The binder covers one continuous patch of the target. An acidic edge (D3, D5, E6) runs into a greasy centre (I12, L13, A66, I67, V117, F120). Around this lie polar Q9, basic K17, K119 and R123, and a strand-and-loop rim formed by G40, D41, Q63, C39, A64 and C65. The target is a SUF system NifU family Fe-S cluster assembly protein from a Verrucomicrobiota bacterium, possibly a single domain of it. Proteins of this family help to build iron-sulfur clusters.

Target sequence: MMDIDELYQSIILDHSKRPRNFGELPPPATKGEGYNPACGDEVTVFVKEAPDHTVEQIRFTGQACAICMASTSLMTTQVKGKTVADALKLKESFVQFLTTEAEPPKGLGNLLALSGVKKFPQRLKCATLGWHAFSEALKNARD

The binder is a nanobody whose three loops (CDR1, CDR2 and CDR3) can reach the target. Its residues are numbered sequentially along the chain shown, not by an antibody scheme.

Starting nanobody: QVQLQESGGGLVQPGGSLRLSCAASGTTSIILFRGWYRQAPGKERELVASIFFAGRTSYAESVEGRFTISRDNVKNTLYLQMNSLKPEDTAMYYCRDYIYDSWGQGTQVTVSS

Co-folded model of the target and the binder:
Amino acid sequence: MMDIDELYQSIILDHSKRPRNFGELPPPATKGEGYNPACGDEVTVFVKEAPDHTVEQIRFTGQACAICMASTSLMTTQVKGKTVADALKLKESFVQFLTTEAEPPKGLGNLLALSGVKKFPQRLKCATLGWHAFSEALKNARD
Amino acid sequence: QVQLQESGGGLVQPGGSLRLSCAASGTTSIILFRGWYRQAPGKERELVASIFFAGRTSYAESVEGRFTISRDNVKNTLYLQMNSLKPEDTAMYYCRDYIYDSWGQGTQVTVSS
Repeated sequence: MMDIDELYQSIILDHSKRPRNFGELPPPATKGEGYNPACGDEVTVFVKEAPDHTVEQIRFTGQACAICMASTSLMTTQVKGKTVADALKLKESFVQFLTTEAEPPKGLGNLLALSGVKKFPQRLKCATLGWHAFSEALKNARD
Repeated sequence: QVQLQESGGGLVQPGGSLRLSCAASGTTSIILFRGWYRQAPGKERELVASIFFAGRTSYAESVEGRFTISRDNVKNTLYLQMNSLKPEDTAMYYCRDYIYDSWGQGTQVTVSS
């Protein structure tokens, strides 16, 4: 039987090697960018919002470490189909999960595979870069 | 994309110790998914030790209790501390990046009786 550490590692490896929703979206999708000057990680997230304010389409591109790639890939699978409000709430929950000793909130799903980031605070920016780019894309869509 | 460089091998007597290092460089290297393998002459390469993202370690039965894998995420370096070495530990030792399926050049460990 696969234990939890093996499962979490396999999720991270899978999403970093075969990122979901990888690629660009053309207009009217908007984009947001994330850049980590300390290590050179770069991601761009493309979002198309439906008229009911759900995340209709999401894709991303980038050149980044495996943690950043996996986190961004997992993000796209988790926010697709959610309302923008719920997706941003999920972002807040995920960041809180990584930065505090609080019990994991419900609804993180496979994002729990990134729990190891808690032991490496220097990797926090890697794990959150795609989420910040996502927030920027949503902000840019509104103006 | 990761470039791996092993070091720390050498000739040692039975019961001795060695510490192997694997320095990683490249654009997106992380040490969280690296493991150590070894290959003795005429044998297939075998997994010796792994370290998971959350820090749990796993070892081949033949080395458990004698070898310790560790990492320094700041230096981007993986280590293998080898104690109580035996002649059957003689092999070329490789580190591996699981994400890009990259290998180092290897470092020779020879335990002579």

Structures and outcomes alike are computed by a structural model; they are plausible, but no experiment has verified them. Each mutant is compared with the template, the best-ranked design up to that point.

## Trial 1: S29W/Y98Q

The first mutant changes S29 in CDR1 to tryptophan and Y98 in CDR3 to glutamine. The starting design, which serves as the template, is not placed reliably on the target, so no contacts can be assigned to S29 or Y98.

The mutant ranks better and becomes the template. W29 now lies against target A64 and C65. Q98 hydrogen-bonds to Q9 and rests on L13, while its backbone hydrogen-bonds to K17. A likely reason is that tryptophan offers a broad nonpolar surface that serine lacks, though the two substitutions are not separated.

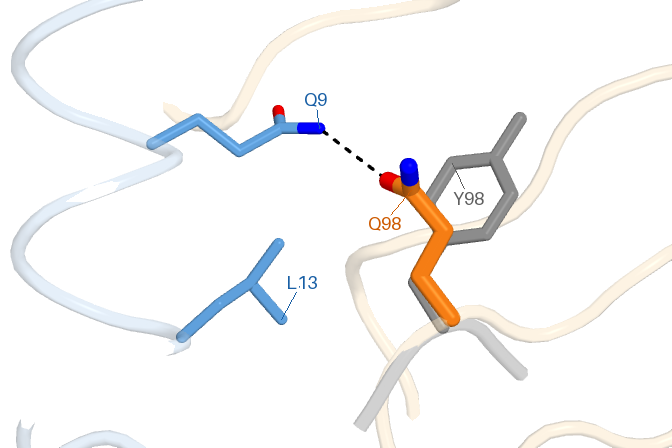
Y98Q beside target residues Q9 and L13, with the old side chain gray, the new one orange and the target blue. Dashes in these pictures mark polar contacts in a single prediction; the text counts only contacts that most of the models share.

## Trial 2: W29L/F53Y/Q98E

This mutant alters all three loops. In the template, W29 covers A64 and C65, and F53 in CDR2 fills a greasy pocket made by I12, I67, L114, G116, V117 and F120. Q98 makes the contacts with Q9, L13 and K17 described above.

The mutant is far inferior by the score, and the template stands. The model no longer finds a dependable placement, so the new side chains have no contacts to report. One possible factor is the hydroxyl that F53Y brings to a largely nonpolar pocket.

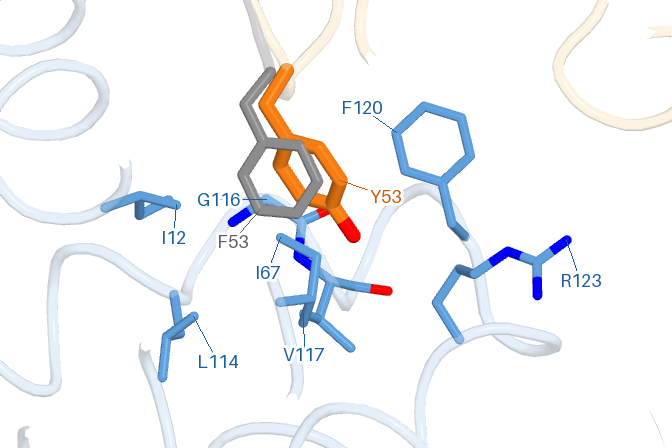
F53Y, laid onto the template's pose, near target residues I12, I67, L114, G116, V117, F120 and R123.

## Trial 3: I30Q/F53Q

Here both substitutions introduce glutamine. I30 in CDR1 only grazes target R123, whereas F53 is buried among I12, I67, L114 and their neighbours.

The modelled interaction gets far weaker, and the template is kept. Neither glutamine can be located reliably against the target. Replacing an aromatic ring with a polar amide probably suits the greasy pocket poorly, but I30Q may also contribute.

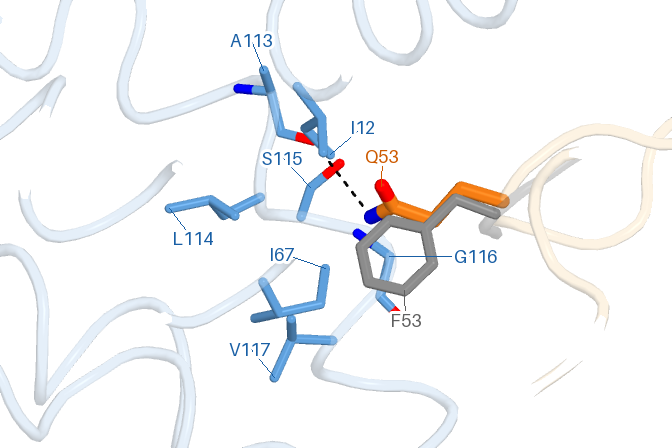
F53Q near target residues I12, I67, A113, L114, S115, G116 and V117.

## Trial 4: W29Y/I30E

Two neighbouring CDR1 residues change. W29 sits on A64 and C65, and I30 makes only slight contact with R123.

The mutant ranks level with the template, which is retained. Y29 leans on C39, D41 and C65 and hydrogen-bonds to D41. E30 forms a salt bridge with R123, and its backbone hydrogen-bonds to the same residue. The opposite charges of E30 and R123 explain the new salt bridge, but not why the added contacts bring no predicted gain.

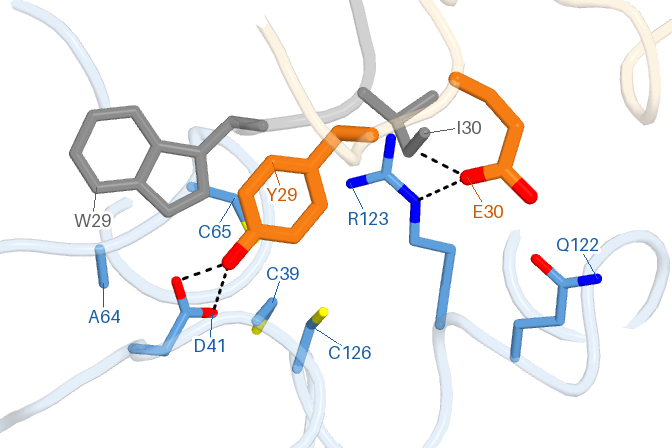
W29Y and I30E near target residues C39, D41, A64, C65, Q122, R123 and C126.

## Trial 5: F33Y/F52I

This mutant changes two phenylalanines. F33 in CDR1 packs against Q9, I12 and L13; F52 in CDR2 lies over D5 and E6.

It ranks far worse, so the template does not change. The confident placement is lost, and with it any view of what Y33 and I52 would touch. The tyrosine hydroxyl may be costly beside I12 and L13, while F52I removes an aromatic ring; the pair does not show which matters more.

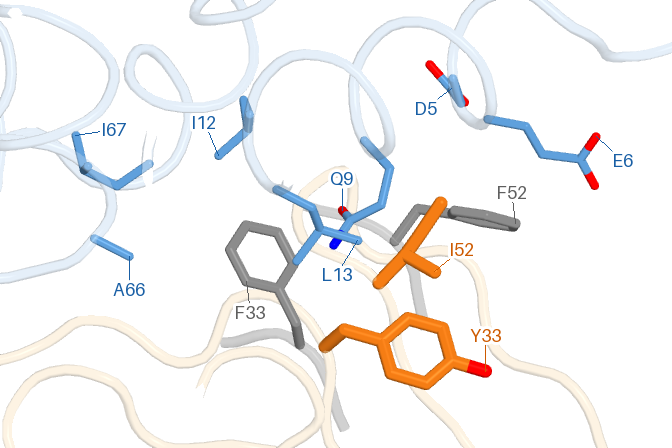
F52I and F33Y near target residues D5, E6, Q9, I12, L13, A66 and I67.

## Trial 6: I51G/F52H

Both substitutions fall in CDR2. I51 has only marginal contact with Q9, and F52 covers D5 and E6.

By the score the mutant is far inferior, and the template carries on. No reliable contacts remain for G51 or H52. Histidine is aromatic but more polar than phenylalanine, and glycine has no side chain to replace that of isoleucine. Either loss could plausibly contribute.

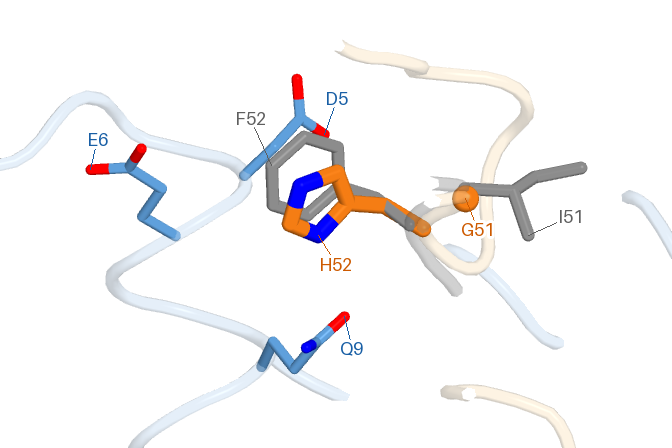
F52H and I51G, laid onto the template's pose, near target residues D5, E6 and Q9.

## Trial 7: F33Y/A54G/R56P

F33 packs on Q9, I12 and L13. In CDR2, A54 lightly brushes D5, G116 and K119, while R56 forms salt bridges with D3 and D5 and also lies against D5.

The modelled interaction becomes far weaker, and the template remains in place. None of the three new residues has a trustworthy position at the interface. Proline has neither the charge nor a polar side chain with which to answer D3 and D5, a likely handicap, although F33Y and A54G change at the same time.

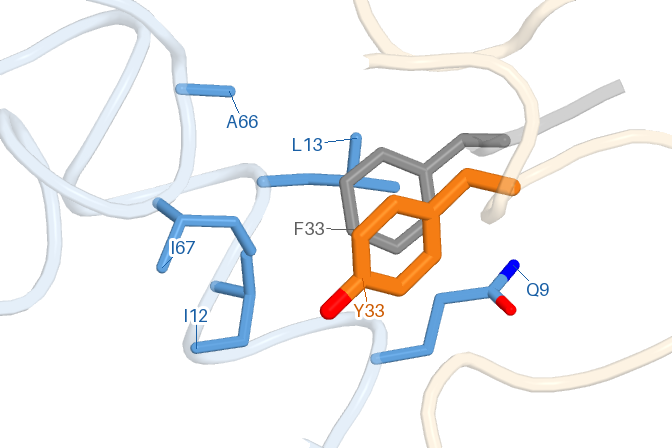
F33Y near target residues Q9, I12, L13, A66 and I67.

## Trial 8: A54Y/R56H/Q98D

A54 makes slight contact with D5, G116 and K119, and R56 pairs with the acids D3 and D5. Q98 hydrogen-bonds to Q9, touches L13 and uses its backbone to reach K17.

This mutant ranks far below the template, which is kept. The model gives no settled placement for Y54, H56 or D98. Tyrosine is much larger than alanine and may not fit at position 54, but the other two substitutions could be equally responsible.

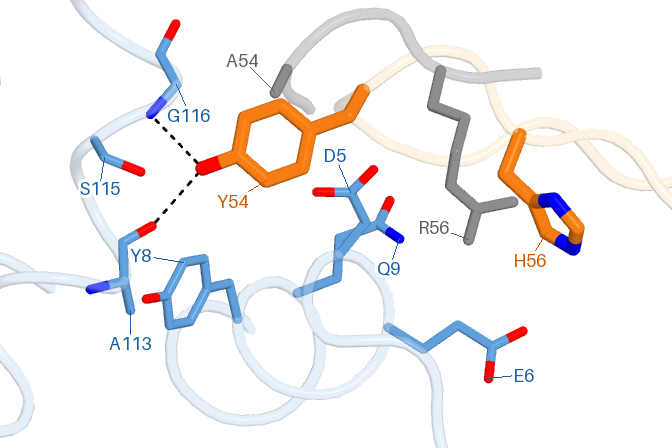
A54Y and R56H near target residues D5, E6, Y8, Q9, A113, S115 and G116.

## Trial 9: F52R/Q98I

F52 lies across D5 and E6. Q98 bonds to Q9 through a hydrogen bond, packs on L13 and contacts K17 through its backbone.

The mutant is far inferior by the score; the template is unaltered. Neither new residue has dependable contacts. Arginine might be expected to welcome D5 and E6, so charge alone does not explain the result. Isoleucine, for its part, cannot replace the side-chain hydrogen bond to Q9, which may matter.

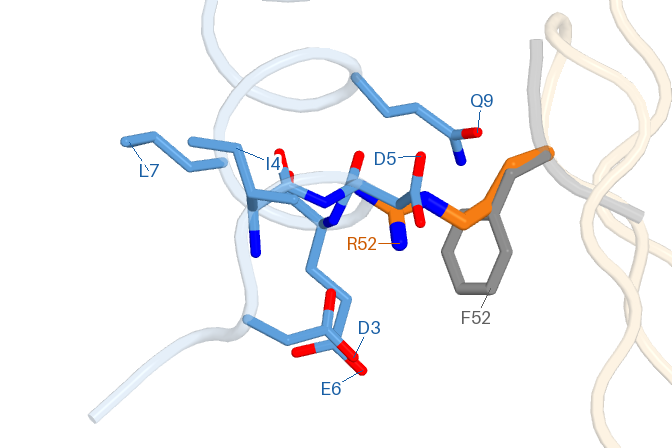
F52R, laid onto the template's pose, near target residues D3, I4, D5, E6, L7 and Q9.

## Trial 10: I30K/I99L/D101P

I30 barely reaches R123, and I99 in CDR3 packs on L13 and A66. D101, also in CDR3, has no lasting contact with the target.

The modelled interaction gets far weaker, and the next mutant again starts from the same template. K30, L99 and P101 all lack a reliable placement. Lysine at position 30 brings a positive charge towards R123, which probably does not help. The effects of I99L and D101P cannot be judged separately.

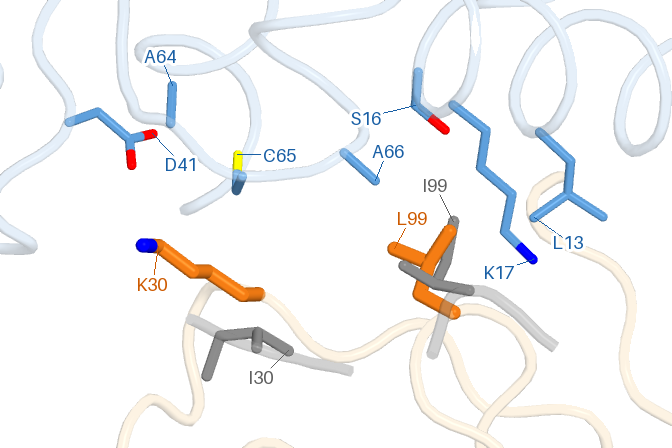
I99L and I30K near target residues L13, S16, K17, D41, A64, C65 and A66.

## Trial 11: I30D/F52R/Q98G

I30 just touches R123, F52 covers D5 and E6, and Q98 engages Q9, L13 and K17.

The mutant ranks far worse and is set aside. The model cannot settle how it sits on the target, so D30, R52 and G98 show no usable contacts. Glycine has no side chain with which to meet Q9 or L13, a plausible part of the loss. The favourable charge pairings open to D30 and R52 evidently do not rescue the combination.

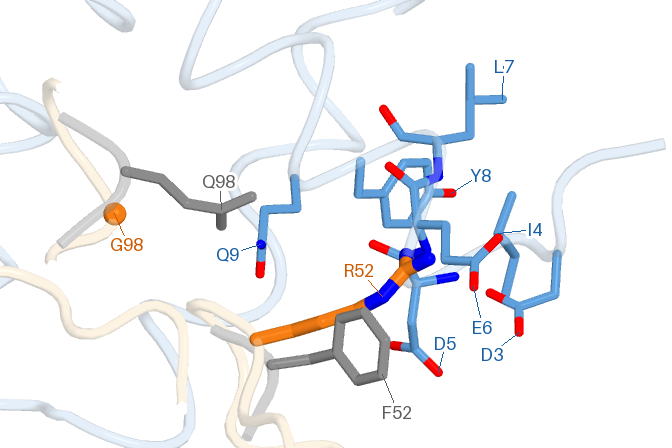
F52R and Q98G, laid onto the template's pose, near target residues D3, I4, D5, E6, L7, Y8 and Q9.

## Trial 12: A54Y/Q98E

A54 brushes D5, G116 and K119. Q98 holds Q9 by a hydrogen bond, rests on L13 and offers its backbone to K17.

Once more the mutant is far inferior by the score, and the template persists. Contacts for Y54 and E98 cannot be read with any confidence. The bulk of tyrosine in place of small alanine is a possible cause. The effect of E98 is harder to infer, since its negative charge could in principle suit K17.

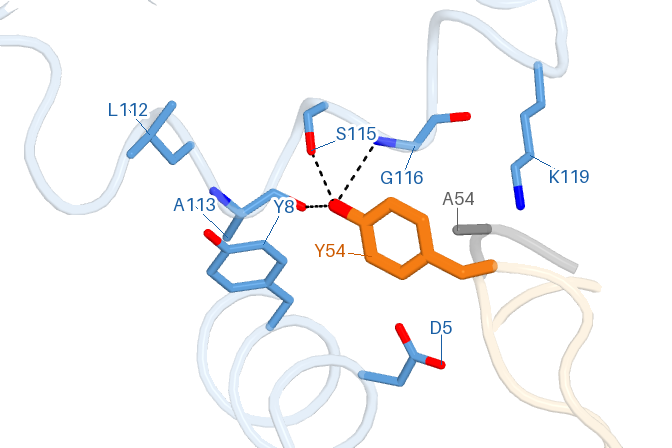
A54Y near target residues D5, Y8, L112, A113, S115, G116 and K119.

## Trial 13: F52R/Q98G/I99F

F52 lies on D5 and E6, Q98 contacts Q9, L13 and K17, and I99 packs against L13 and A66.

The mutant ranks far behind the template, which is retained. The binding pose is again uncertain, leaving nothing firm to say about R52, G98 or F99. Phenylalanine is larger than isoleucine and may crowd the surface near A66, but three substitutions at once leave the cause open.

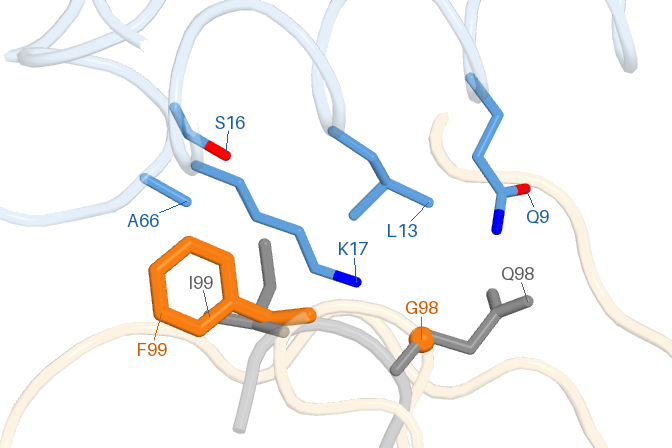
I99F and Q98G near target residues Q9, L13, S16, K17 and A66.

## Trial 14: S58K/I99T

S58 in CDR2 has no steady contact with the target. I99 packs on L13 and A66.

The mutant is far superior by the score and becomes the template. K58 forms salt bridges with D3 and E6, while T99 makes only light contact with L13, K17 and A66. Adding a positive charge opposite two acids is the likeliest source of the gain, although I99T is not tested apart from it.

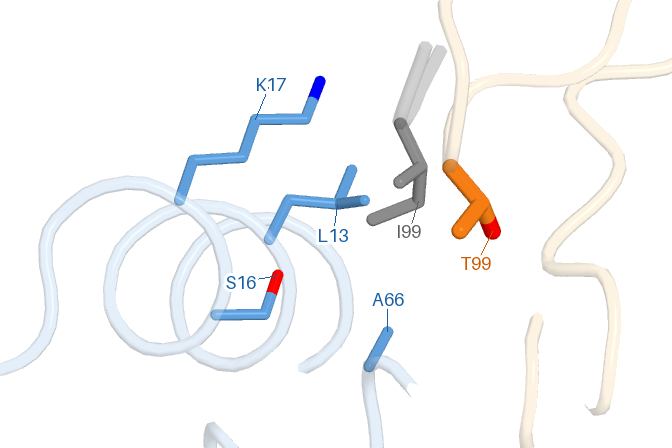
I99T near target residues L13, S16, K17 and A66.

## Trial 15: L32T/F52N

L32 in CDR1 packs on I12, L13 and I67, and F52 covers D5 and E6.

The modelled interaction gets far weaker, and the template is unchanged. Neither T32 nor N52 keeps a well-defined place on the target. Both substitutions exchange a larger nonpolar side chain for a smaller polar one, which probably sacrifices packing.

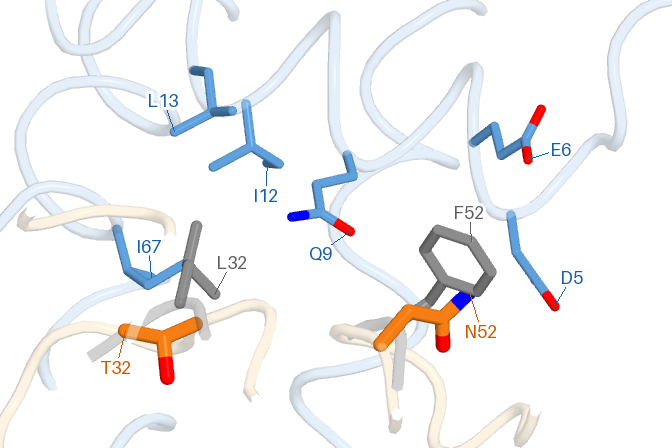
F52N and L32T near target residues D5, E6, Q9, I12, L13 and I67.

## Trial 16: F53M/R56N

F53 packs on I12, I67, L114, G116, V117 and F120, and its backbone hydrogen-bonds to Q9. R56 forms salt bridges with D3 and D5 and packs on D5.

The mutant performs on a par with the template, which stays. M53 keeps the backbone bond and most of the packing, losing L114. N56 still touches D5 and hydrogen-bonds to it, but the salt bridges disappear. Methionine is also nonpolar and asparagine is still polar, which may be why the pair is tolerated.

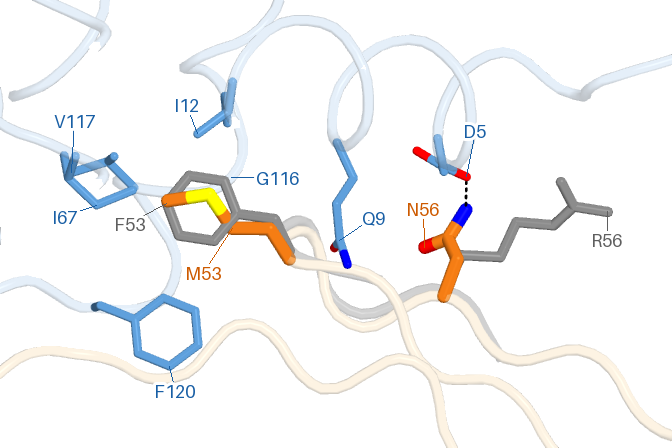
F53M and R56N near target residues D5, Q9, I12, I67, G116, V117 and F120.

## Trial 17: T28K/F53I/A54G

The T28 side chain in CDR1 hydrogen-bonds to the backbone of C39, and its backbone does so with R123. F53 fills the greasy pocket and bonds to Q9 through its backbone. A54 only skims D5, G116 and K119.

The mutant ranks better and is the new template. K28 makes slight contact with G40, I53 packs on I67 and F120, and G54 grazes G116 and K119. These contacts are sparser than before, so they do not explain the gain. Isoleucine does at least keep position 53 nonpolar.

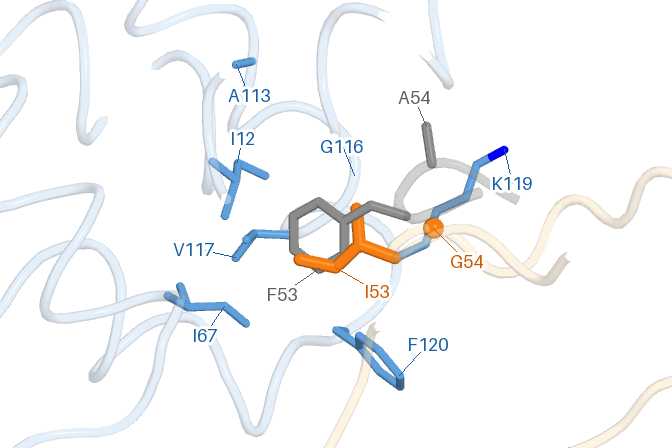
F53I and A54G near target residues I12, I67, A113, G116, V117, K119 and F120.

## Trial 18: F52W/G54R

F52 now covers Q9 as well as D5 and E6, and G54 lightly touches G116 and K119.

The mutant is far inferior by the score, so the template is kept. W52 and R54 have no reliable contacts. Arginine is far bulkier than glycine and shares the positive charge of K119, a plausible conflict; the larger ring system of W52 may also fit poorly.

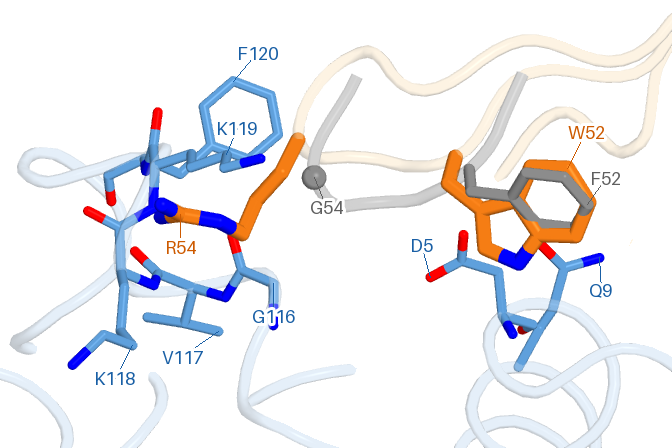
F52W and G54R, laid onto the template's pose, near target residues D5, Q9, G116, V117, K118, K119 and F120.

## The best design

The best-ranked design is the mutant from trial 17, which is predicted to be far superior to the starting nanobody and has a confident modelled interface.

Best nanobody: QVQLQESGGGLVQPGGSLRLSCAASGTKWIILFRGWYRQAPGKERELVASIFIGGRTKYAESVEGRFTISRDNVKNTLYLQMNSLKPEDTAMYYCRDQTYDSWGQGTQVTVSS

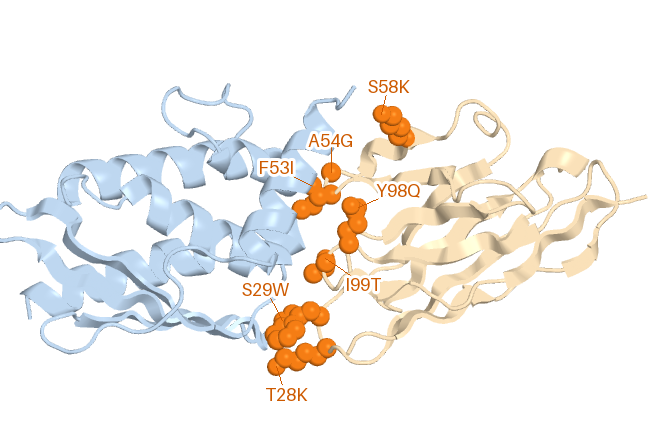
The whole complex, with the target pale blue, the binder pale orange and the side chains that differ from the start shown as orange spheres.

## What this target wants from a binder

The predictions favor a binder that pairs a nonpolar centre with charges at the edges. Every mutant carries more than one substitution, so these lessons describe combinations rather than isolated effects.

In the centre, L32 packs on I67 and F120, F33 on Q9, I12 and L13, and I53 on I67 and F120. Position 53 seems to accept phenylalanine, methionine or isoleucine, while tyrosine and glutamine appear only in mutants that fail in the model. Keeping F33 and L32 is the safer choice. F52 looks the least replaceable: isoleucine, histidine, arginine, asparagine and tryptophan all coincide with large predicted losses, always alongside another substitution.

At the acidic edge, positive side chains are favored. K58 pairs with D3 and E6, and R56 with D3 and D5. Asparagine is tolerated at position 56 in one pairing, whereas proline and histidine occur only in losing mutants.

At the rim, an aromatic residue suits position 29. W29 reaches C39, D41, Q63, A64 and C65, and tyrosine holds level when paired with I30E. In CDR3, Q98 serves Q9, L13 and K17, and D101 forms a salt bridge with K17. Glutamate, aspartate, isoleucine and glycine at position 98 all accompany large losses.

What to avoid, as far as these predictions go, is bulk at position 54, where alanine and glycine are the residues found in the successful templates, and polar groups facing the greasy centre. A favourable charge is not enough by itself: arginine at position 52 fails in every combination tried, despite the acids nearby.